# Tuning a Nanobody Against a UPF0033 Domain, One Mutant at a Time

The target is a UPF0033 domain-containing protein from Oscillospiraceae.

Target sequence: METIKVDARGLSCPQPVLLTMEALKQDAARYEILVDDHTAQQNVTRYLQKAGKTVTVSESGDSVTLSAE

Starting nanobody, with residues numbered sequentially along the chain: QVQLQESGGGLVQAGGSLRLSCAVSGSVSSVLLVGWYRQAPGKQREFVASITSGGIIRYRDSVKGRFTISRDNAKNTVYLQMNSLKPEDTAVYYCNAALRDSDDIFDIEDYWGQGTQVTVSS

This is the structural model for those sequences.
Amino acid sequence: METIKVDARGLSCPQPVLLTMEALKQDAARYEILVDDHTAQQNVTRYLQKAGKTVTVSESGDSVTLSAE
Amino acid sequence: QVQLQESGGGLVQAGGSLRLSCAVSGSVSSVLLVGWYRQAPGKQREFVASITSGGIIRYRDSVKGRFTISRDNAKNTVYLQMNSLKPEDTAVYYCNAALRDSDDIFDIEDYWGQGTQVTVSS
């Protein structure tokens, strides 16, 4: 199964959550959501956890990757 | 109270074009995201294209450059212009709309249309 990747950097609330919701409508083993803003990180993490996913945080430069399984 | 009506499907020869419409009606307070998905027999449903209330547009890689999503906010209608159609585009196309039910961004409900058949013959 592939990983679905979403680039949500530079987007204002609620766009990062909406794109995450869109991604979850596709079956995948893993989802990776890229954000660059603390509010987006908190909201996307909360949404993924509400959907039953385990979220792992990984930083790269000024971006954060939220990995969900 | 909320209804999605897809239209515009049909039979077309390879290389042809179709324009799908998804009209959102009923007690609609805020349409946040409209997406097109498709499913061919024996396959998983797959994402095709979407547009957010903020104007963020996304496409499946295999349709980029051939399909164009657009929105008419006055009519609460989203269009999918499908050009250069290929037999592998054959599927039932579904519209999905995500609406805000309250001020909480996590209190979002989504609705699906019944689907419209697109058949591309070689």
């Amino acid at each position: 199964m592939e990983t679905i990747k979403v680039d949500a950097r530079g987007l204002s609330c609620p766009q990062p959550v909406l794109l995450t919701m869109e991604a979850l409508k596709q079956d995948a083993a893993r989802y990776e959501i890229l954000v660059d803003d603390h509010t987006a990180q908190q909201n996307v993490t909360r949404y993924l956890q509400k959907a039953g996913k385990t979220v792992t945080v990984s930083e790269s430069g000024d971006s954060v990757t939220l990995s969900a399984e | 109270q909320v209804q999605l009506q897809e239209s515009g499907g049909g039979l077309v020869q390879a290389g042809g074009s179709l324009r799908l419409s998804c009209a959102v009606s009923g007690s609609v307070s805020s349409v946040l995201l409209v997406g097109w998905y498709r499913q061919a027999p024996g396959k998983q449903r797959e994402f095709v294209a979407s547009i957010t209330s903020g104007g963020i547009i996304r496409y499946r890689d295999s349709v980029k450059g051939r399909f164009t999503i657009s929105r008419d906010n006055a009519k609460n209608t989203v269009y999918l212009q499908m050009n250069s159609l290929k037999p592998e585009d054959t599927a039932v196309y579904y519209c999905n709309a995500a609406l805000r039910d309250s001020d909480d961004i996590f209190d979002i409900e989504d609705y699906w249309g019944q689907g419209t058949q697109v058949t591309v013959s070689s």

The structures and the changes in binding described here are what a computational model predicts; none of them has been measured.

## The CDR3 tip and target R46

The opening mutant combines S53N in CDR2 with A98F and F106L in CDR3. Affinity for the target after these three mutations is predicted to be about unchanged, so the parent sequence stays as it is. At position 53, serine hardly reaches target Q15, while asparagine hydrogen-bonds to it. At 98, alanine rests on target M21, and phenylalanine extends that contact to K25. At 106, phenylalanine covers target N43, R46 and Y47; leucine keeps R46 and Y47 but gives up N43, and the binder's backbone there still hydrogen-bonds to K50. Elsewhere, binder R58 loses its packing against target L19. These gains and losses may roughly cancel.

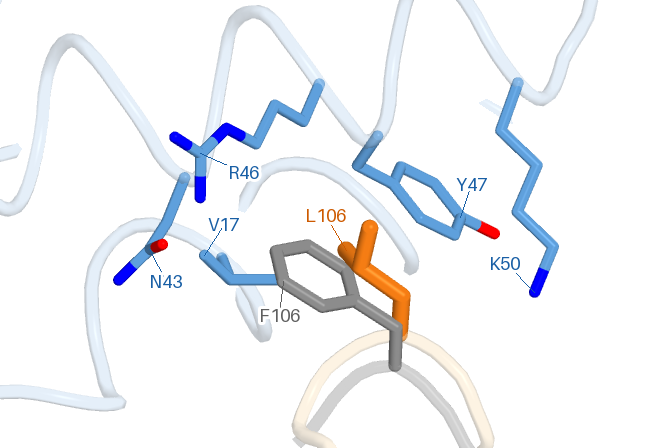
Binder mutation F106L, with the old side chain in gray, the new one in orange and target residues V17, N43, R46, Y47 and K50 in blue. Each close-up shows one of several predicted models, with close polar atoms joined by dashes; the text counts only contacts that most of the models share.

The next mutant brings F106L back, this time with L33M in CDR1 and G54V in CDR2. For this triple variant, the interface with the target is predicted to bind better. All three mutations are carried forward into a new parent sequence. In CDR1, the leucine at 33 sits against target E22, whereas methionine sits against L18, a greasy partner for a greasy side chain. In CDR2, glycine 54 has no side chain to offer target Q15, and valine makes a real contact with it. L106 now touches only target R46, and the backbone hydrogen bond to K50 is gone. Binder T52 also gains packing on Q15, and I108 on L18. One plausible reading is that the added nonpolar surface in CDR1 and CDR2 outweighs the losses at 106, but the three mutations are not separated here.

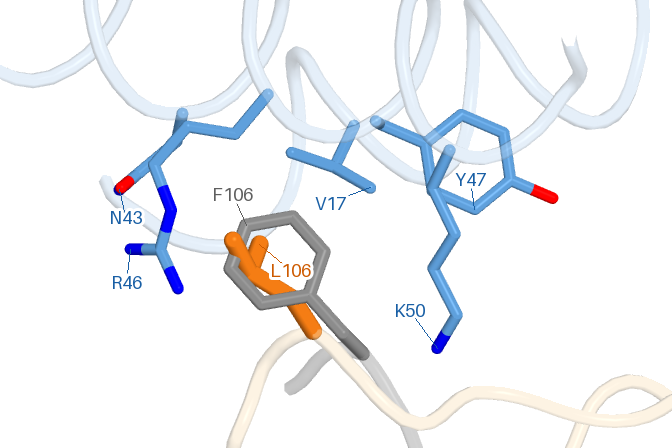
Binder mutation F106L in the mutant that also carries L33M and G54V, shown with target residues V17, N43, R46, Y47 and K50.

## Around target L18, E22 and K25

This mutant joins M33A in CDR1 to N96Y and A98V in CDR3. Binding with the three together is predicted to worsen greatly, and the parent sequence stands. In that parent, M33 packs against target L18, N96 against K25 and A98 against M21. The model does not settle on a reliable placement for the mutant, so no replacement contacts can be read. Alanine is much smaller than methionine and probably leaves L18 less covered, though the other two mutations may share the blame.

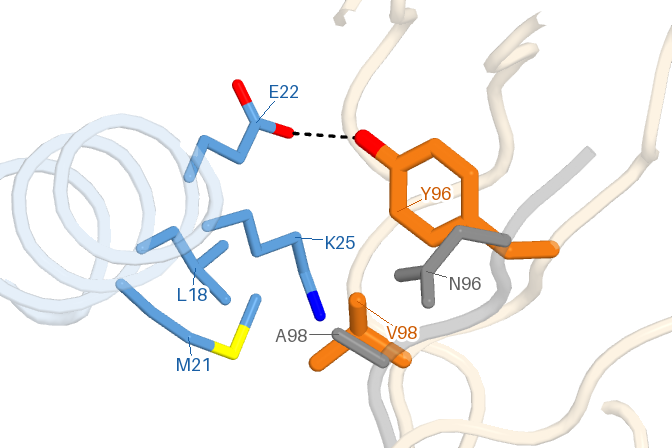
Binder mutations A98V and N96Y, shown with target residues L18, M21, E22 and K25.

R58Q, in CDR2, comes alone. Swapping it in is predicted to leave the nanobody a weaker binder of the target, so R58 is kept. The arginine packs on target L19 and forms a salt bridge with E22. Glutamine keeps the contact with L19 but has no charge, and the salt bridge disappears. Nearby, binder N96 trades its packing on target K25 for a hydrogen bond to it, and framework residue W112 lets go of K25. The lost charge pairing is the likeliest cause, and since nothing else is mutated, the predicted cost belongs to this substitution.

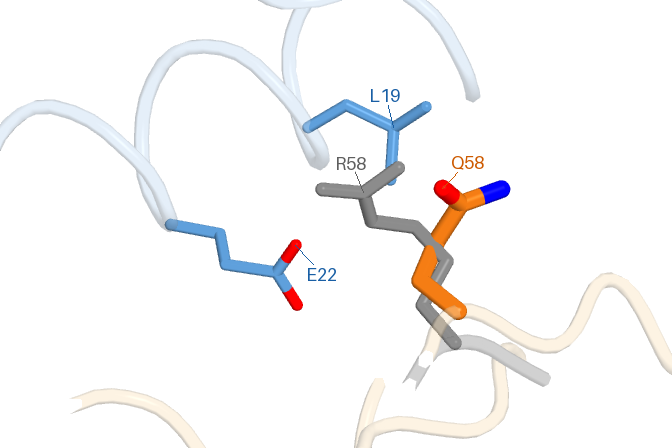
Binder mutation R58Q, shown with target residues L19 and E22.

Three loops change at once in the mutant with L32T in CDR1, S50R in CDR2 and N96G in CDR3. Affinity for the target after these mutations is predicted to be greatly reduced, and none is carried forward. In the parent sequence, L32 packs on target L18, S50 hydrogen-bonds to E22 and N96 packs on K25. The mutant's own contacts cannot be trusted, because the predicted complex is uncertain. Threonine is smaller and more polar than leucine, so it probably suits L18 less well, but the mutant cannot show which mutation matters most.

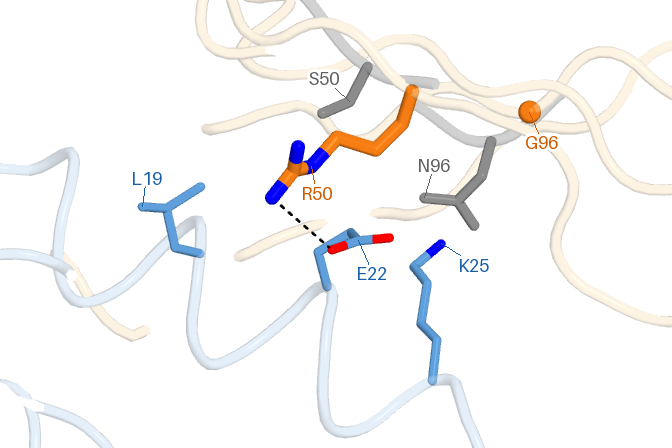
Binder mutations S50R and N96G, shown with target residues L19, E22 and K25.

## CDR3 along target M21 and K25

R58H in CDR2 is paired with I108W and E109I in CDR3. For this variant, the interface with the target is predicted to bind far worse, and the parent sequence is retained. Before the change, R58 holds target L19 and E22, I108 lies against L18 and M21, and E109 makes only marginal contact with M21. Afterwards the model offers no dependable arrangement to inspect. Histidine carries much less positive charge than arginine near neutral pH, so a weaker pairing with E22 may contribute; the effects of the two CDR3 mutations remain unseparated.

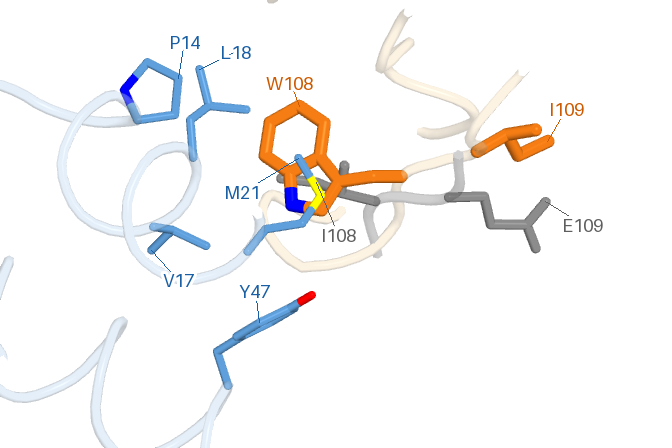
Binder mutations I108W and E109I, shown with target residues P14, V17, L18, M21 and Y47.

The following mutant stays within CDR3: N96Y, D107W and E109R. Binding with this set is predicted to worsen, and the parent sequence is unchanged. There, N96 packs on target K25, D107 forms a salt bridge with K50, and E109 only grazes M21. How the new side chains sit is not predicted with any confidence. Tyrosine is far bulkier than asparagine and may not fit the space beside K25, but that is only one candidate among three mutations.

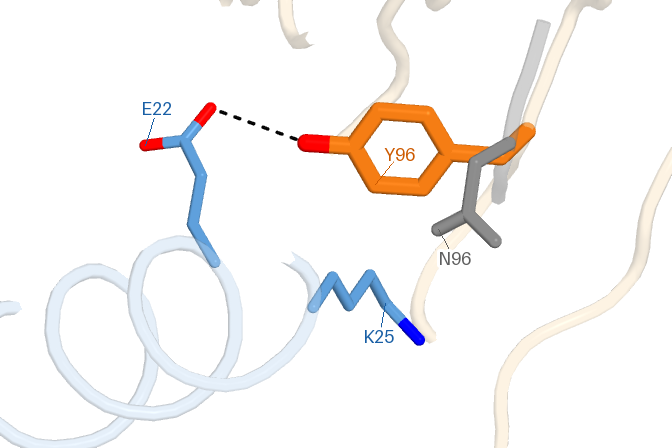
Binder mutation N96Y, shown with target residues E22 and K25.

Next come L32Y in CDR1 with S50K and R58H in CDR2. Swapping in all three is predicted to leave a much weaker binder of the target, and they are dropped. The parent's L32 covers target L18, S50 hydrogen-bonds to E22, and R58 joins E22 through charge while also touching L19. For the mutant, the model gives no clear picture of the contacts. As before, histidine at 58 probably provides less charge opposite E22, and the influence of the other two mutations is unknown.

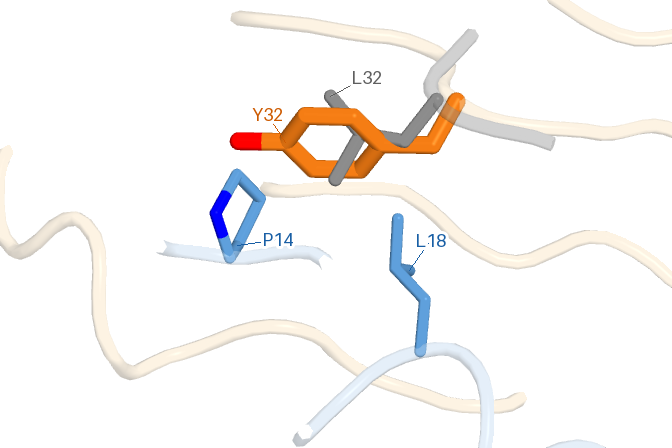
Binder mutation L32Y, shown with target residues P14 and L18.

Three neighbouring CDR3 residues change in the I108S, E109D, D110Y mutant. Affinity for the target is predicted to fall sharply, and the parent sequence holds its place. In it, I108 packs on target L18 and M21, E109 barely reaches M21, and D110 both touches M21 and K25 and forms a salt bridge with K25. The mutant's interface is too uncertain to describe. Tyrosine lacks the negative charge that aspartate presents to K25, which may explain part of the loss, although I108S also swaps a greasy side chain for a small polar one.

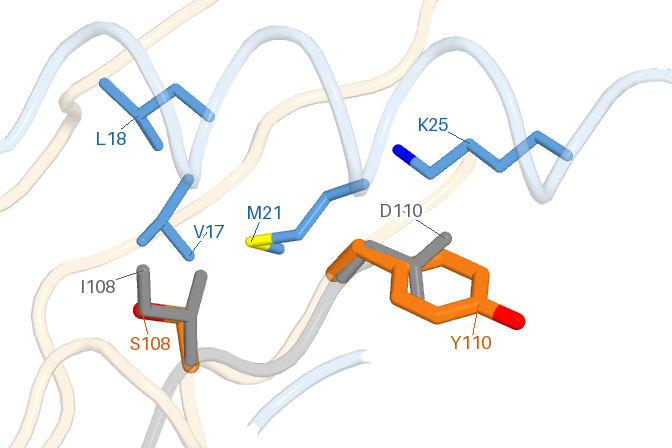
Binder mutations D110Y and I108S, shown with target residues V17, L18, M21 and K25.

## CDR2 over target Q15, and the charged CDR3 tip

All three mutations in this mutant fall in CDR2: T52I, V54L and R58E. For this variant, the interface with the target is predicted to bind worse, so the parent sequence is kept. Threonine 52 hydrogen-bonds to target Q15 and packs on it; isoleucine turns instead to L18 and L19. Position 54 packs on Q15 with either valine or leucine. At 58, the firm hold on L19 and E22 becomes marginal. Binder N96 gains a hydrogen bond to target K25, while W112 loses its packing there. Glutamate at 58 places a negative charge near the negative E22, so repulsion is a likely contributor, though T52I also gives up a hydrogen bond.

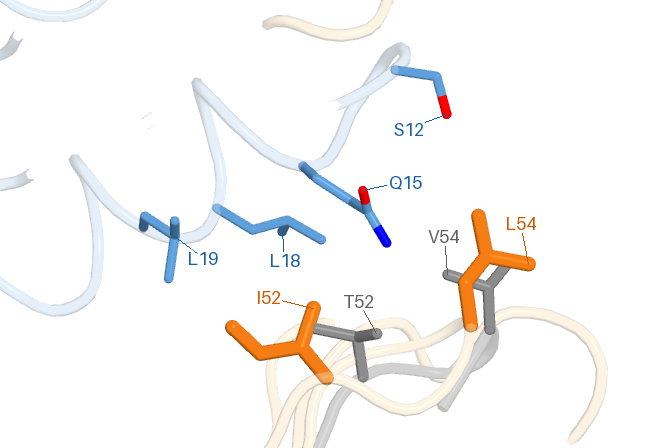
Binder mutations T52I and V54L, shown with target residues S12, Q15, L18 and L19.

R58S in CDR2 now appears with A98L and L106Q in CDR3. Binding with these mutations is predicted to worsen, and none is adopted. The parent's R58 serves target L19 and E22, A98 rests on M21, and L106 packs on R46. No trustworthy contacts emerge for the replacements. Serine is short and uncharged, so it probably cannot replace arginine's pairing with E22. What A98L or L106Q does on its own cannot be told from this mutant.

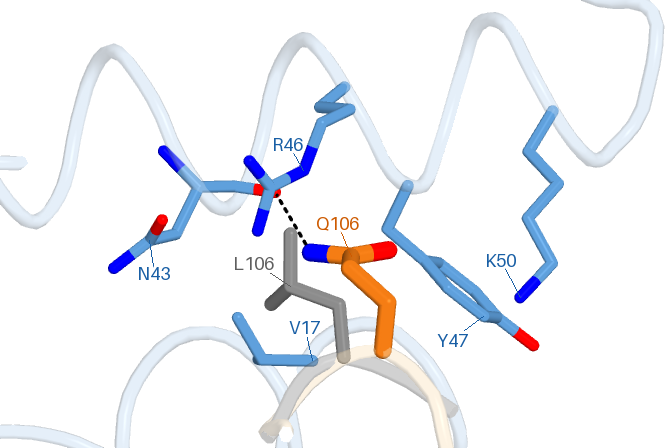
Binder mutation L106Q, shown with target residues V17, N43, R46, Y47 and K50.

S50G and I56L in CDR2 are combined with I108T in CDR3. Swapping them in is predicted to leave the nanobody about as good a binder of the target, so the parent sequence does not change. Glycine has no side chain with which to keep serine's hydrogen bond to target E22. At 56, isoleucine packs on Q15, while leucine packs on L11 and L19. At 108, threonine stays on M21 but leaves L18. Binder V54 loses Q15, and N96 gains a hydrogen bond to K25. Contacts given up and contacts gained may offset one another.

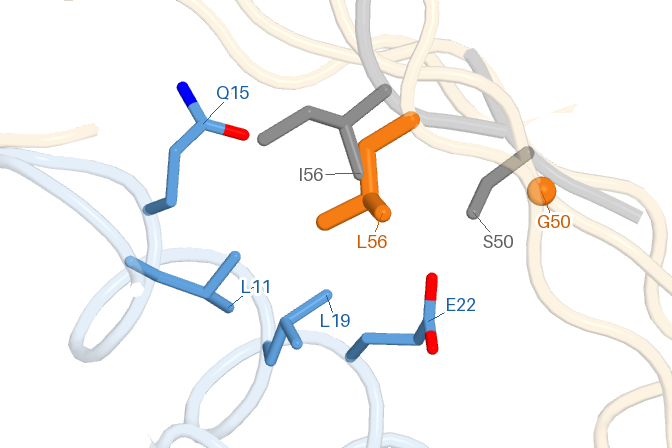
Binder mutations I56L and S50G, shown with target residues L11, Q15, L19 and E22.

D107G is a single mutation near the tip of CDR3. Affinity for the target after it is predicted to be about unchanged, and D107 remains in the parent sequence. Aspartate forms a salt bridge with target K50; glycine makes no lasting contact with the target. Yet binder D104 picks up a salt bridge with R46, and L106 now packs on K50, while A98 loses M21. The new charge pair may compensate for the old one, which would make this stretch of CDR3 fairly tolerant.

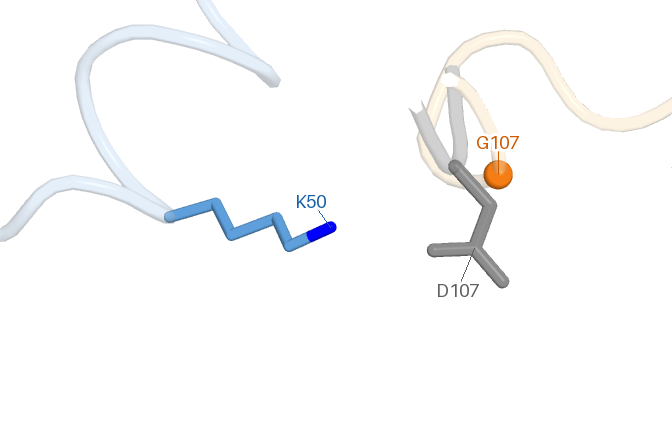
Binder mutation D107G, shown with target residue K50.

## Binder D110 and the neighbours of target L18

D110Q tests the far end of CDR3 by itself. For this variant, the interface with the target is predicted to bind worse, and D110 is retained. Aspartate packs on target M21 and K25 and forms a salt bridge with K25. Glutamine still touches M21 and hydrogen-bonds to K25, but it has no charge. A neutral hydrogen bond is probably a poorer match for the positive lysine than a charge pair.

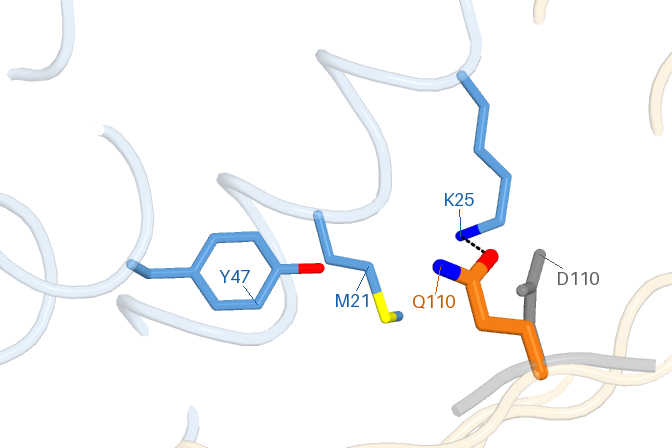
Binder mutation D110Q, shown with target residues M21, K25 and Y47.

D110Y puts a large aromatic side chain at the same position, again alone. Binding with D110Y is predicted to worsen greatly, and the parent sequence stays put. The aspartate it replaces is the one paired with target K25, and the model finds no convincing arrangement for the tyrosine. Like glutamine, tyrosine lacks the negative charge; its bulk may add to the problem, which would fit the larger predicted loss.

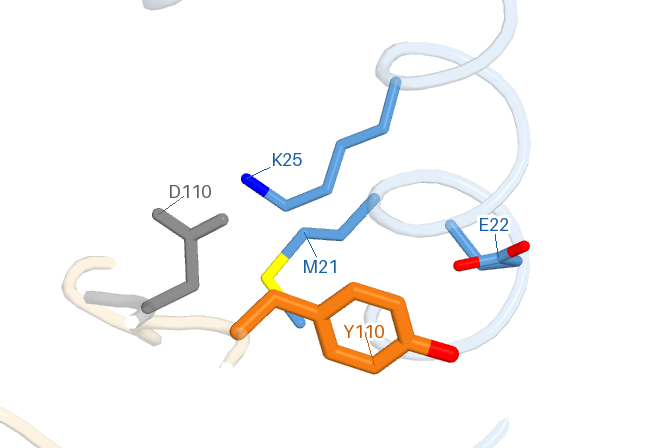
Binder mutation D110Y, shown with target residues M21, E22 and K25.

L32V in CDR1 is joined by A98S and E109G in CDR3. Swapping in this trio is predicted to leave a weaker binder of the target, and the parent sequence is kept. There, L32 packs on target L18, A98 packs on M21, and E109 has only slight contact with M21. The mutant's contacts are not resolved. Valine is still greasy but shorter than leucine, so it may cover L18 less fully; the two CDR3 mutations could matter as well.

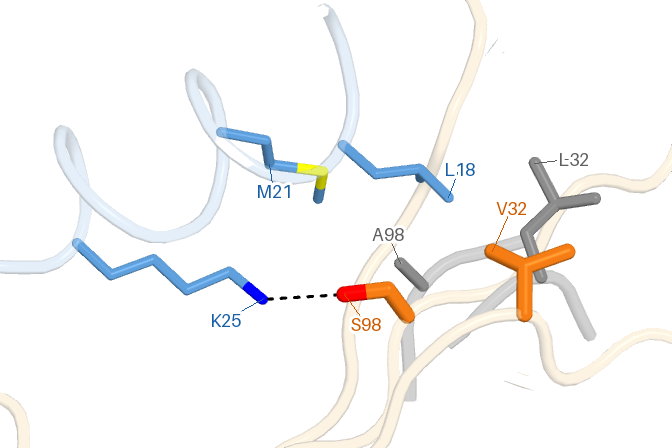
Binder mutations A98S and L32V, shown with target residues L18, M21 and K25.

Another mixed mutant carries M33L in CDR1 with N96Y and I105L in CDR3. Affinity for the target is predicted to be greatly reduced, and all three are left behind. In the parent, M33 packs on target L18, N96 on K25 and I105 on C13. The predicted complex is again too unsure to show where the new side chains go. M33L and I105L exchange greasy residues for another of similar size, so the much bulkier tyrosine at 96 is a reasonable suspect, but not an isolated one.

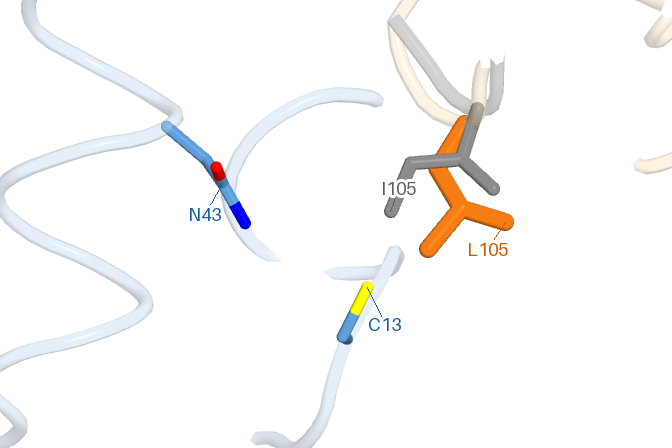
Binder mutation I105L, shown with target residues C13 and N43.

## The CDR3 loop beside target M21

D101S, S102G and E109D all lie in CDR3. For this variant, the interface with the target is predicted to bind far better, and the three mutations join the parent sequence. The direct contacts do not explain so large a change. Positions 101 and 102 have no lasting contact with the target before or after, and 109 goes from a faint touch on M21 to none. Binder D104 gains a salt bridge with target R46, while A98 and D110 lose their packing on M21. The same D104 pairing appears with D107G, without a predicted gain, so it is unlikely to be the whole story. The three mutations are not tested apart.

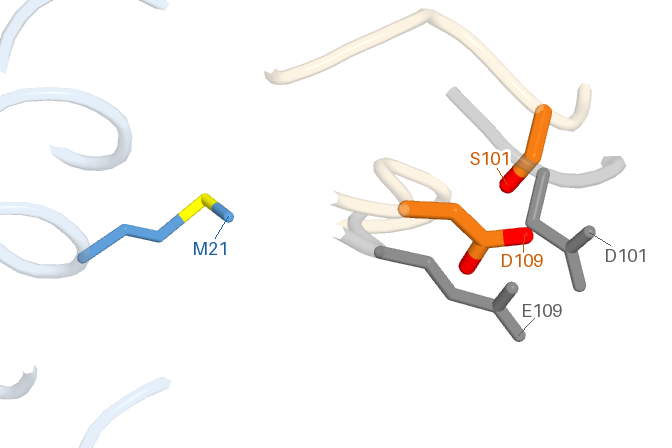
Binder mutations E109D and D101S, shown with target residue M21.

A98L returns, now alone and in the updated parent sequence. Binding with A98L is predicted to improve, and the mutation is carried forward. Alanine at 98 has only faint contact with target L18 and M21, whereas leucine packs on both. In exchange, binder I108 leaves L18 and D110 gives up its packing on K25. The larger greasy side chain probably covers these two greasy target residues better. Because the mutation stands alone, the predicted gain can be assigned to it in this background.

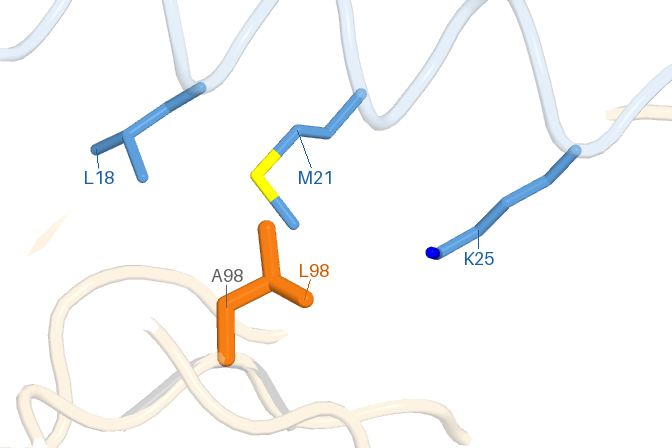
Binder mutation A98L, shown with target residues L18, M21 and K25.

## The assembled interface

This last mutant is the best of the series, and it is predicted to bind far better than the starting nanobody. It carries L33M, G54V, A98L, D101S, S102G, F106L and E109D.

Best nanobody sequence: QVQLQESGGGLVQAGGSLRLSCAVSGSVSSVLMVGWYRQAPGKQREFVASITSVGIIRYRDSVKGRFTISRDNAKNTVYLQMNSLKPEDTAVYYCNALLRSGDDILDIDDYWGQGTQVTVSS

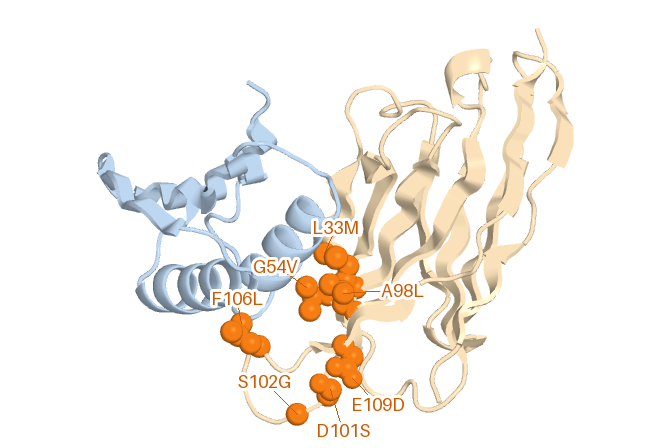
The whole complex, with the target in pale blue, the nanobody in pale orange and the side chains that differ from the start as orange spheres.

## What this target wants from a binder

The predictions favor greasy side chains over target L18 and M21. In the best design, binder L32, M33 and L98 cover L18, while L98 and I108 cover M21. A98L has the clearest support, having been tested alone. At 32, threonine, tyrosine and valine all appear in weakened mutants, but always with other mutations. At 108, tryptophan and serine appear in much weaker mutants, while threonine appears in one that holds steady, so that position may allow some variation.

They also favor matching the target's charges. Binder R58 faces E22, and R58Q alone is costly; histidine, serine and glutamate occur only in weakened combinations. Binder D110 faces K25, and both glutamine and tyrosine are costly there on their own. The sensible default is a positive side chain at 58 and a negative one at 110.

Around Q15, the best design uses T52 for a hydrogen bond and V54 and I56 for packing. The support for each choice is indirect, because these positions were changed only in groups. The same caution applies to N96 beside K25: tyrosine and glycine occur only in weakened mutants, which argues for keeping asparagine without proving it essential. At S50, arginine and lysine accompany large predicted losses, yet glycine sits in a mutant that holds steady, so the hydrogen bond to E22 may be dispensable.

The tip of CDR3 looks more forgiving. D107G alone costs nothing in the predictions, and L106 belongs to the best design, though F106L was never tested by itself. Finally, D101S, S102G and E109D show that a group of mutations with little direct contact can coincide with a large predicted gain. Residues outside the contact surface deserve testing too, ideally one at a time.